# Editing a minibinder against a Streptomyces toxin domain

The target was a restriction endonuclease fold toxin-2 domain-containing protein from Streptomyces.

Target sequence: MAVEAKYVNKPDQRCYRSLDEFRENHASGKKDFLYRSDRNELKKYAAALNNPRNTEMRGVETITNNQDSVQYWRIMMAAYGVKGHARYVP

Starting binder: QSSSKSLEYFGKELLKAVDNFDYDNFYKTIEKVKSKISKEHLEEFIKLLIKKADSPAIAAMIIIILLDFFDVDDAETKKYLKEIEERNQ

Structure prediction before any mutation:
């Protein structure tokens, strides 16, 4: 299982990866570099997991120190075909 | 118009999957949408998602992801996001 840690410097501040923040950023016309970076990273993990020569990587565990971003990561991983989990770790 | 019933089924399945935390079914349904729904039907599908979703944040996220899959530009994406806001969600 590959582990990917997603930390913010101040975990009690608003997380740019909450669903509400995601919607507000896109509705206001702001570019969301975090979404695009996350999408590209997840595409790379999906390609690795689906590679016929990959026999060792069984999935990705996304660990975040922000509870509001857990649902964002779960939806993103599912949408891009990345098997694994997303969970909150303080 | 047989595709209209398929769109309703897929939209309902995506939203139910998120509501139930059933991400395996979400992935399977997304893959079917990508393979079976053409760009010509995408606007109808997005309007169905806007209508059916209880959460505007969930609708917006699914819609942005779908539009990205179909290579829809940012200006057109903003149009749909404004429609979500206009439904008071």
């Amino acid at each position: 299982m590959a582990v990917e840690a997603k930390y913010v410097n101040k975990p009690d501040q608003r997380c740019y990866r909450s669903l509400d923040e995601f919607r507000e950023n896109h509705a206001s016309g702001k570019k969301d570099f975090l979404y695009r970076s996350d999408r590209n990273e997840l595409k790379k993990y999906a390609a690795a997991l689906n590679n016929p020569r990959n026999t060792e990587m069984r999935g990705v565990e996304t660990i975040t120190n922000n509870q509001d971003s857990v649902q964002y990561w779960r939806i993103m991983m599912a949408a891009y075909g990345v098997k694994g989990h997303a969970r909150y770790v303080p | 118009q047989s595709s209209s019933k398929s769109l309703e089924y897929f939209g309902k399945e995506l939203l139910k999957a998120v509501d139930n935390f059933d991400y395996d079914n979400f992935y399977k349904t997304i893959e079917k949408v990508k393979s079976k729904i053409s760009k010509e039907h995408l606007e109808e599908f997005i309007k169905l998602l806007i209508k059916k979703a209880d959460s505007p944040a969930i609708a917006a996220m699914i819609i942005i992801i779908l539009l990205d899959f179909f290579d829809v530009d940012d200006a057109e994406t903003k149009k749909y996001l404004k429609e979500i806001e206009e439904r008071n969600q």

All structures and binding effects here were computed rather than measured, and may be mistaken.

## 1. A60Y and I64V

In binder helix 4, A60 touched target R23, while I64 met target F22, H26 and Y35. It would seem that A60Y with I64V left predicted affinity higher, and this mutant became the reference.

V64 kept the same partners. Y60 spread across target F22, R23, H26 and A27, hydrogen-bonding to H26 and the A27 backbone. That reach plausibly helped, though neither edit was tested alone.

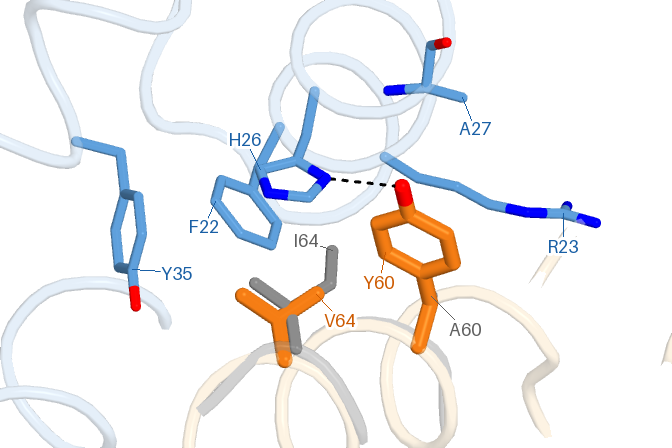
A60Y and I64V (old side chains gray, new orange) with target F22, R23, H26, A27 and Y35 (blue). In every panel, a dashed line is a polar contact in that particular model; only those that persist from model to model count as bonds in the text.

## 2. Y23A and A57L

Binder Y23, in helix 2, lay against target R74, I75 and A78; A57, in helix 4, met target L19 and D20. The pair appeared to impair predicted binding severely.

A23 reached only target A78, while L57 added R23. Lost coverage of target I75, or a greasy leucine among charges, may have been responsible.

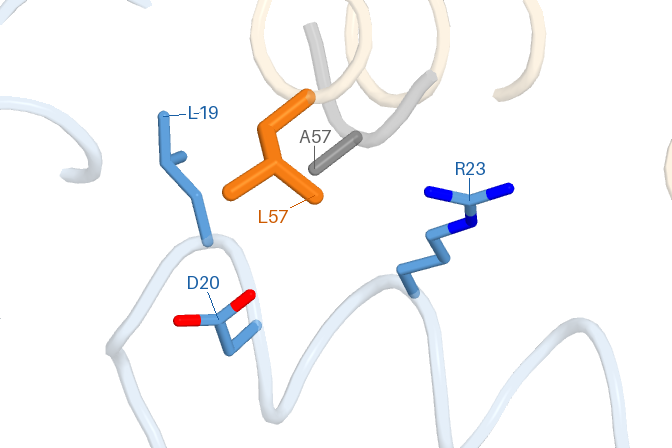
A57L beside target L19, D20 and R23.

## 3. P56L and V64H

In helix 4, binder P56 grazed target R23, and V64 sat against target F22, H26 and Y35. With P56L and V64H, the mutant was predicted to bind more poorly than the reference.

L56 stayed peripheral. H64 hydrogen-bonded to target H26 but left Y35, and binder Y60 lost target F22 and H26, suggesting that the histidine competed with it.

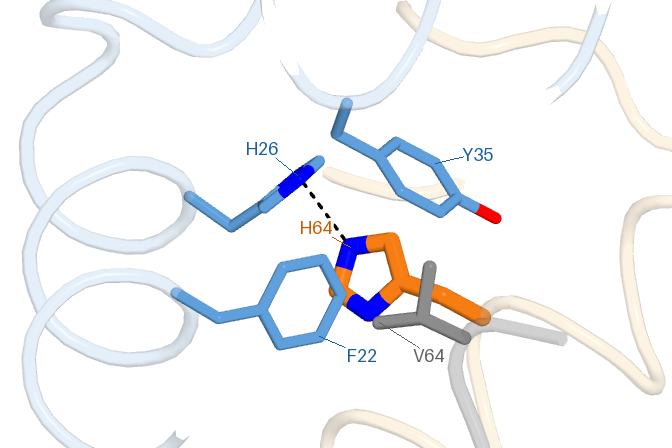
V64H with target F22, H26 and Y35.

## 4. Y23V and D74W

Binder Y23 covered target R74, I75 and A78, while D74, in helix 5, formed salt bridges with target R36 and R39. So edited, the binder was expected to engage the target far less readily.

W74 lay across target H26, Y35, R36 and R39, without charge pairing. V23 shifted toward target G81 and K83, and binder F26 and Y27 lost contacts, so a displaced helix 2 may have contributed.

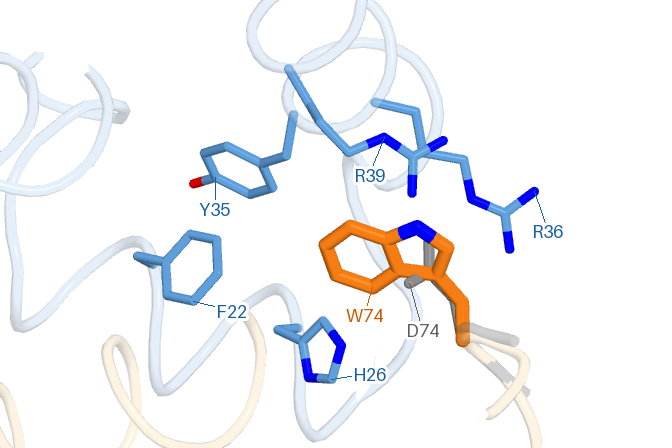
D74W with target H26, Y35, R36 and R39.

## 5. P56H and I65D

Binder P56 skimmed target R23, and I65, further along helix 4, rested on target A79 and Y80. The predicted outcome was a large loss of affinity.

The mutant could not be placed reliably on the target. Burying aspartate's charge against a nonpolar patch was a likely cost.

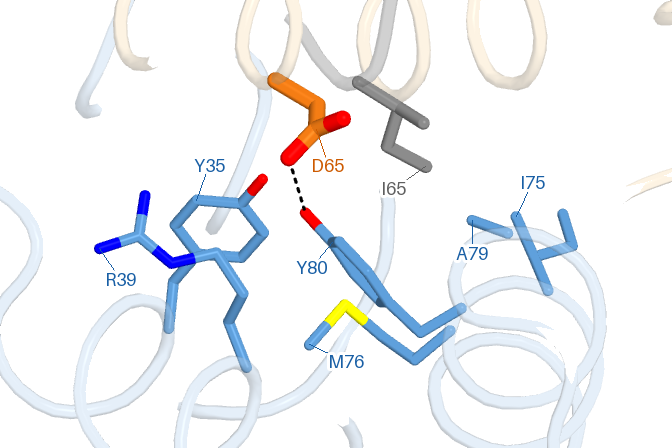
I65D near target M76, A79 and Y80.

## 6. I58F and Y60S

In helix 4, binder I58 brushed target L19 and Q71, while Y60 spanned target F22, R23, H26 and A27. These edits seemed to leave computed affinity much lower.

F58 found target I75, but S60 retained only target R23. Serine's hydroxyl probably sat too close to the backbone to replace tyrosine's hydrogen bonds.

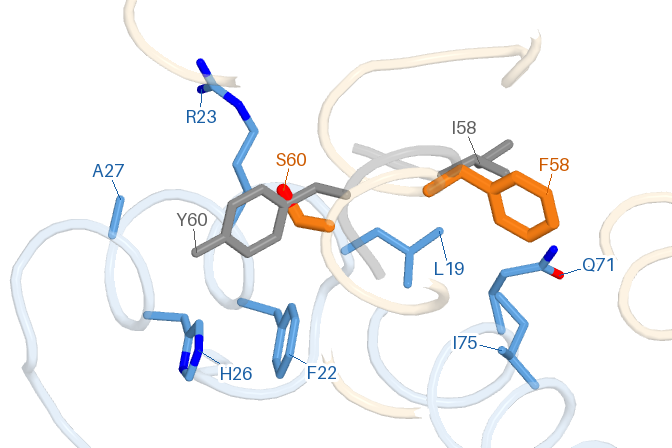
I58F and Y60S with target F22, R23, H26, A27 and I75.

## 7. F26M and Y27R

In helix 2, binder F26 covered target I75, A78 and A79, and Y27 met target A78 and G81. The edits appeared to impair modelled binding.

M26 kept only target I75, and R27 hydrogen-bonded to the target's A79 backbone. Flexible chains perhaps covered these small residues less well.

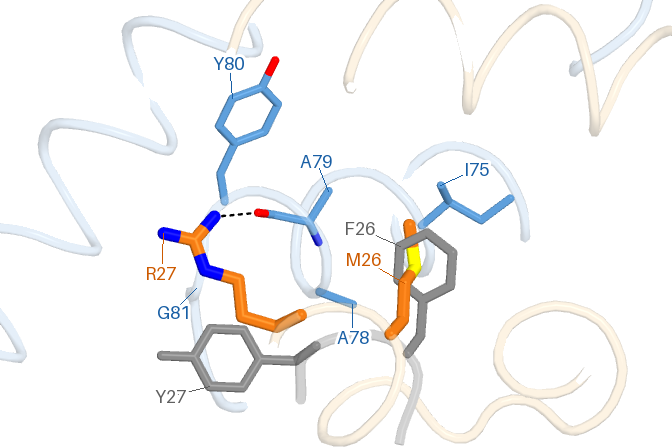
F26M and Y27R with target I75, A78, A79 and G81.

## 8. V64L and D68Q

Binder V64 touched target F22, H26 and Y35. One turn on, D68 formed salt bridges with target R39 and K43 and hydrogen-bonded to Y80. This mutant was predicted to be a far poorer binder than the reference.

No dependable bound structure emerged. Glutamine's lack of charge and leucine's different shape were both suspects.

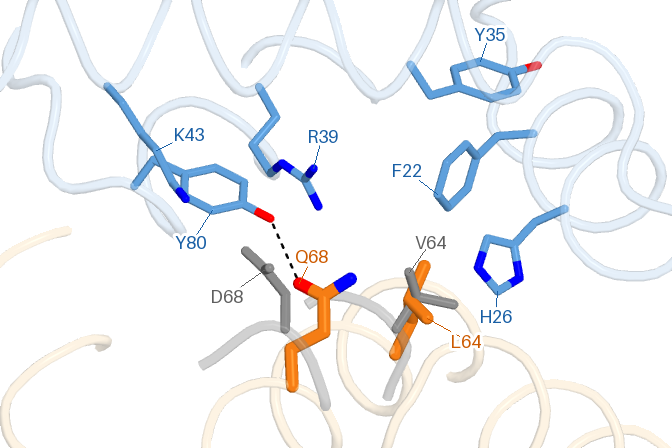
V64L and D68Q with target H26, Y35, R39, K43 and Y80.

## 9. Y23F and Y60I

Binder Y23 contacted target R74, I75 and A78, and Y60 hydrogen-bonded to target H26 and A27. With both replaced, the binder was expected to bind less readily.

F23 preserved its partners, whereas I60 held only target F22 and R23. That pointed to position 60, where isoleucine offered no hydrogen-bonding side chain.

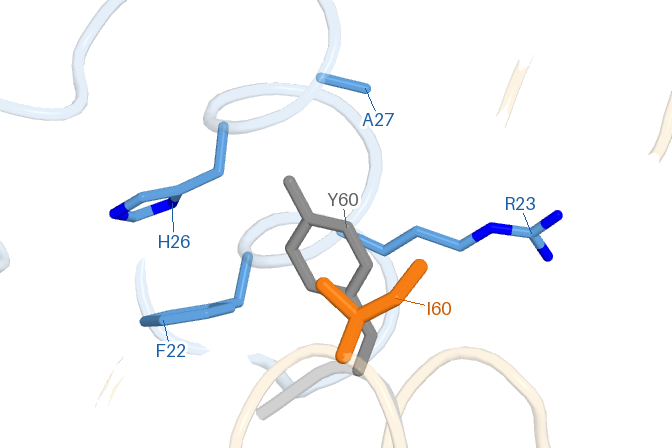
Y60I with target F22, R23, H26 and A27.

## 10. A57S, M61L, D71G and D74P

Binder A57 touched target L19 and D20, and M61, also in helix 4, nestled among target L19, F22, Y72, I75 and M76. Binder D71, in a loop, had no steady partner; D74 paired with target R36 and R39. The predicted outcome was a gain of affinity, making this the new reference.

S57 hydrogen-bonded to target D20 and R23, and L61 kept target F22, Y72 and I75. G71 stayed free, while P74 traded the salt bridges for contact with target Y35. Serine plausibly suited its charged neighbours, but no single edit could be credited.

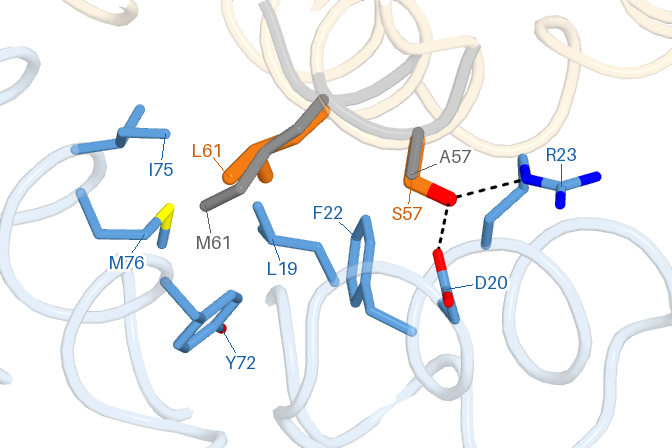
A57S and M61L with target D20, F22, R23, Y72 and I75.

## 11. S57W and I65Y

Binder S57 hydrogen-bonded to target D20 and R23, and I65 fitted against target M76, A79 and Y80. It would seem that the two aromatics left predicted affinity far lower.

The binding geometry was too uncertain to read. Either ring may have overcrowded the face of helix 4.

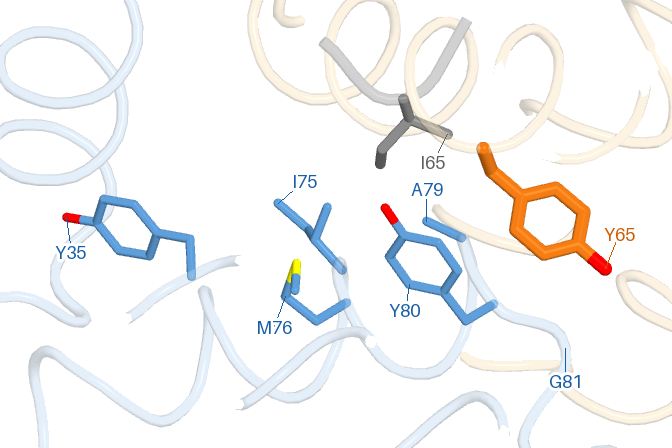
I65Y near target M76, A79 and Y80.

## 12. Y27I and D68Y

Binder Y27 lay over target A78 and G81, while D68 engaged target R39 and Y80. The edits appeared to impair computed binding sharply.

I27 only grazed target A79. Y68 touched target R39 and Y80 and hydrogen-bonded to K43, but could not form a salt bridge. Lost charge and weaker helix 2 coverage were plausible causes.

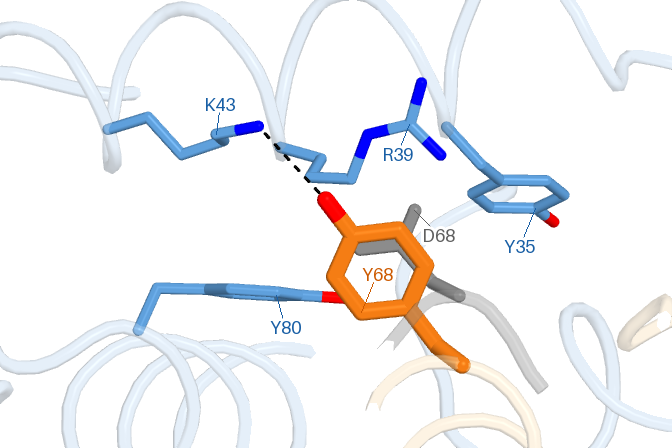
D68Y with target Y35, R39, K43 and Y80.

## 13. F21L, F26S, F69W and P74L

Binder F21, in a loop, brushed target Q71, and F26 covered target I75, A78 and A79. Binder F69, in helix 4, met target A79 and Y80; P74 met target Y35. The mutant was likely a poorer binder than the reference, by prediction.

W69 and L74 kept those partners, and L21 reached target R74. S26 made little contact, and binder Y23 and Y27 also lost partners, suggesting that serine was too small to support this patch.

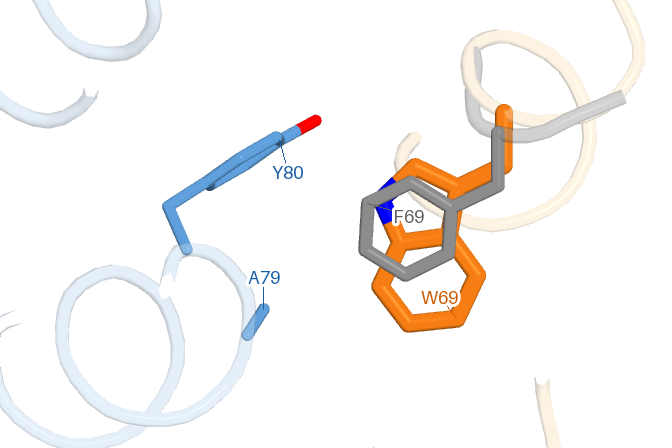
F69W beside target A79 and Y80.

## 14. N25R and E43K

Neither binder N25, in helix 2, nor E43, in helix 3, consistently touched the target. After these edits, the binder was expected to bind about as before, and the reference stayed.

Neither new side chain found a partner, probably explaining why the added positive charge mattered little.

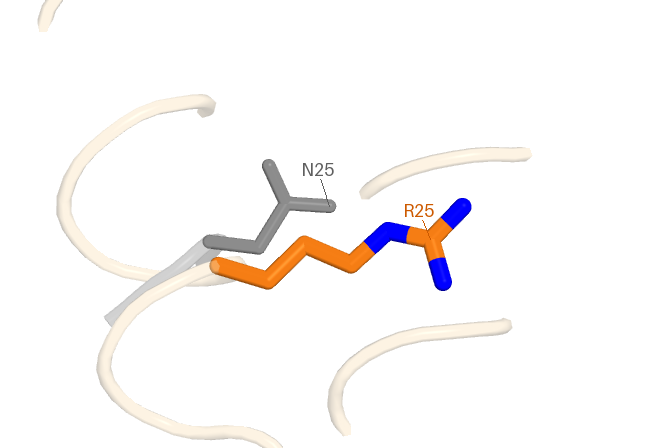
N25R, with no target residue close enough to draw.

## 15. V18I and Y60K

Binder V18, in helix 1, touched target I75, and Y60 lay across target F22, R23, H26 and A27. The predicted outcome was a loss of affinity.

I18 still met target I75. K60 kept only target R23 and H26, without hydrogen bonds, again implicating the missing tyrosine.

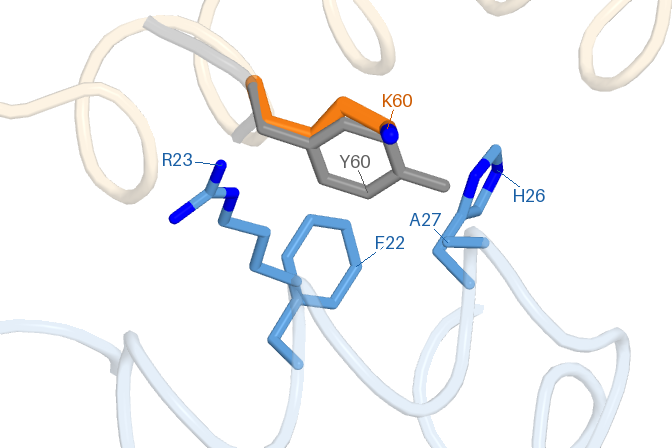
Y60K with target F22, R23, H26 and A27.

## 16. Y23I and F26L

Together, binder Y23 and F26 covered target R74, I75, A78 and A79. The edits seemed to leave predicted affinity about where it was, and were not kept.

I23 held target A78, and L26 held A78 and A79. Binder F21 now met target Q71, R74 and I75, perhaps compensating for the lost rings.

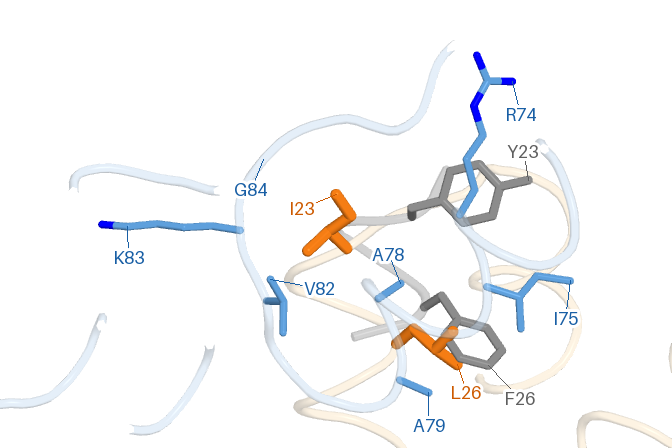
Y23I and F26L with target R74, I75, A78 and A79.

## 17. I30V and L81A

Binder I30, in helix 2, skimmed target A78 and A79, and L81, in helix 5, rested on target A27. Trimming both appeared to improve predicted binding, and the mutant became the reference.

Both smaller residues made only glancing contact, while binder T77 gained target H26. Helix 5 may have settled closer, though the contacts explained little.

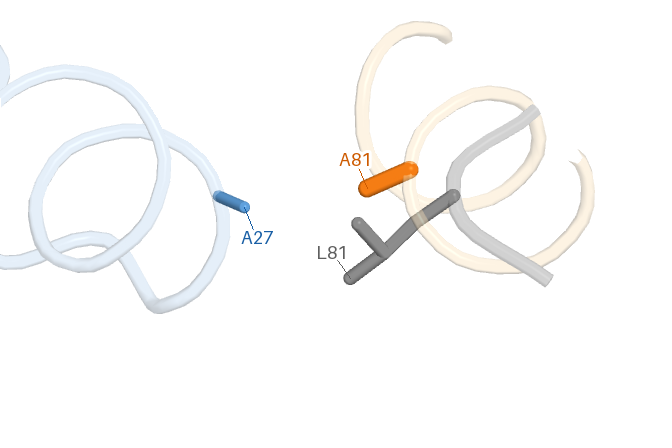
L81A beside target A27.

## 18. P56V and I63L

In helix 4, binder P56 now leaned on target R23, while I63 had no lasting target contact. This mutant was predicted to be a poorer binder than the reference.

V56 still met target R23, and L63 remained uninvolved, so the contacts did not explain the loss.

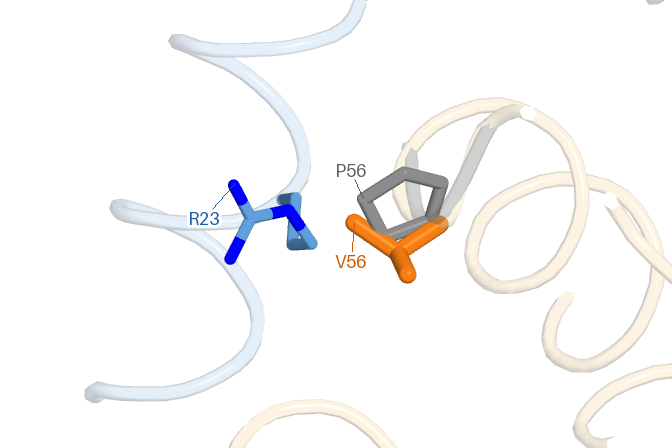
P56V beside target R23.

## The final design and what the target wants

Mutant 17 was the best overall, with a confidently modelled interface and far better predicted binding than the start. It carried I30V, A57S, A60Y, M61L, I64V, D71G, D74P and L81A.

Final binder: QSSSKSLEYFGKELLKAVDNFDYDNFYKTVEKVKSKISKEHLEEFIKLLIKKADSPSIAYLIIVILLDFFGVDPAETKKYAKEIEERNQ

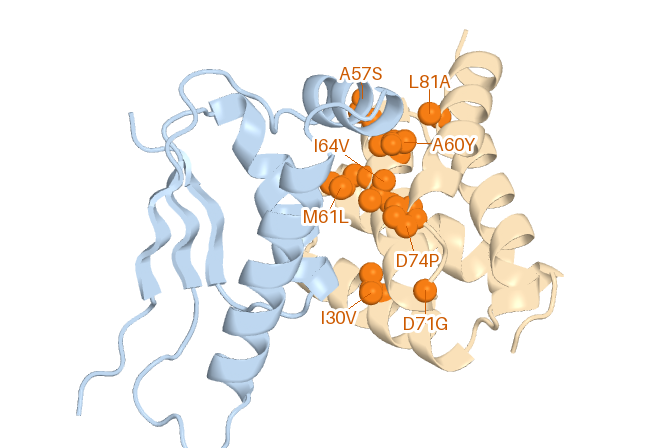
The final complex, with the target pale blue, the binder pale orange and edited side chains as orange spheres.

The predictions favored an interface centred on binder helix 4. Tyrosine suited position 60, reaching target H26 and A27, and small, polar serine suited 57, beside target D20 and R23. Moderate nonpolar side chains fitted at 61, 64 and 65, with aspartate at 68 facing target R39, K43 and Y80. In helix 2, sizeable hydrophobic residues at 23, 26 and 27 covered the target around I75 and A78, although 23 and 26 did not have to be aromatic.

Because edits always came in groups, these preferences remain inferences. The predictions argued against replacing binder Y60, neutralizing D68, adding bulk at 57 or 64, putting a charge or ring at 65, and cutting 23 or 26 down to a small side chain.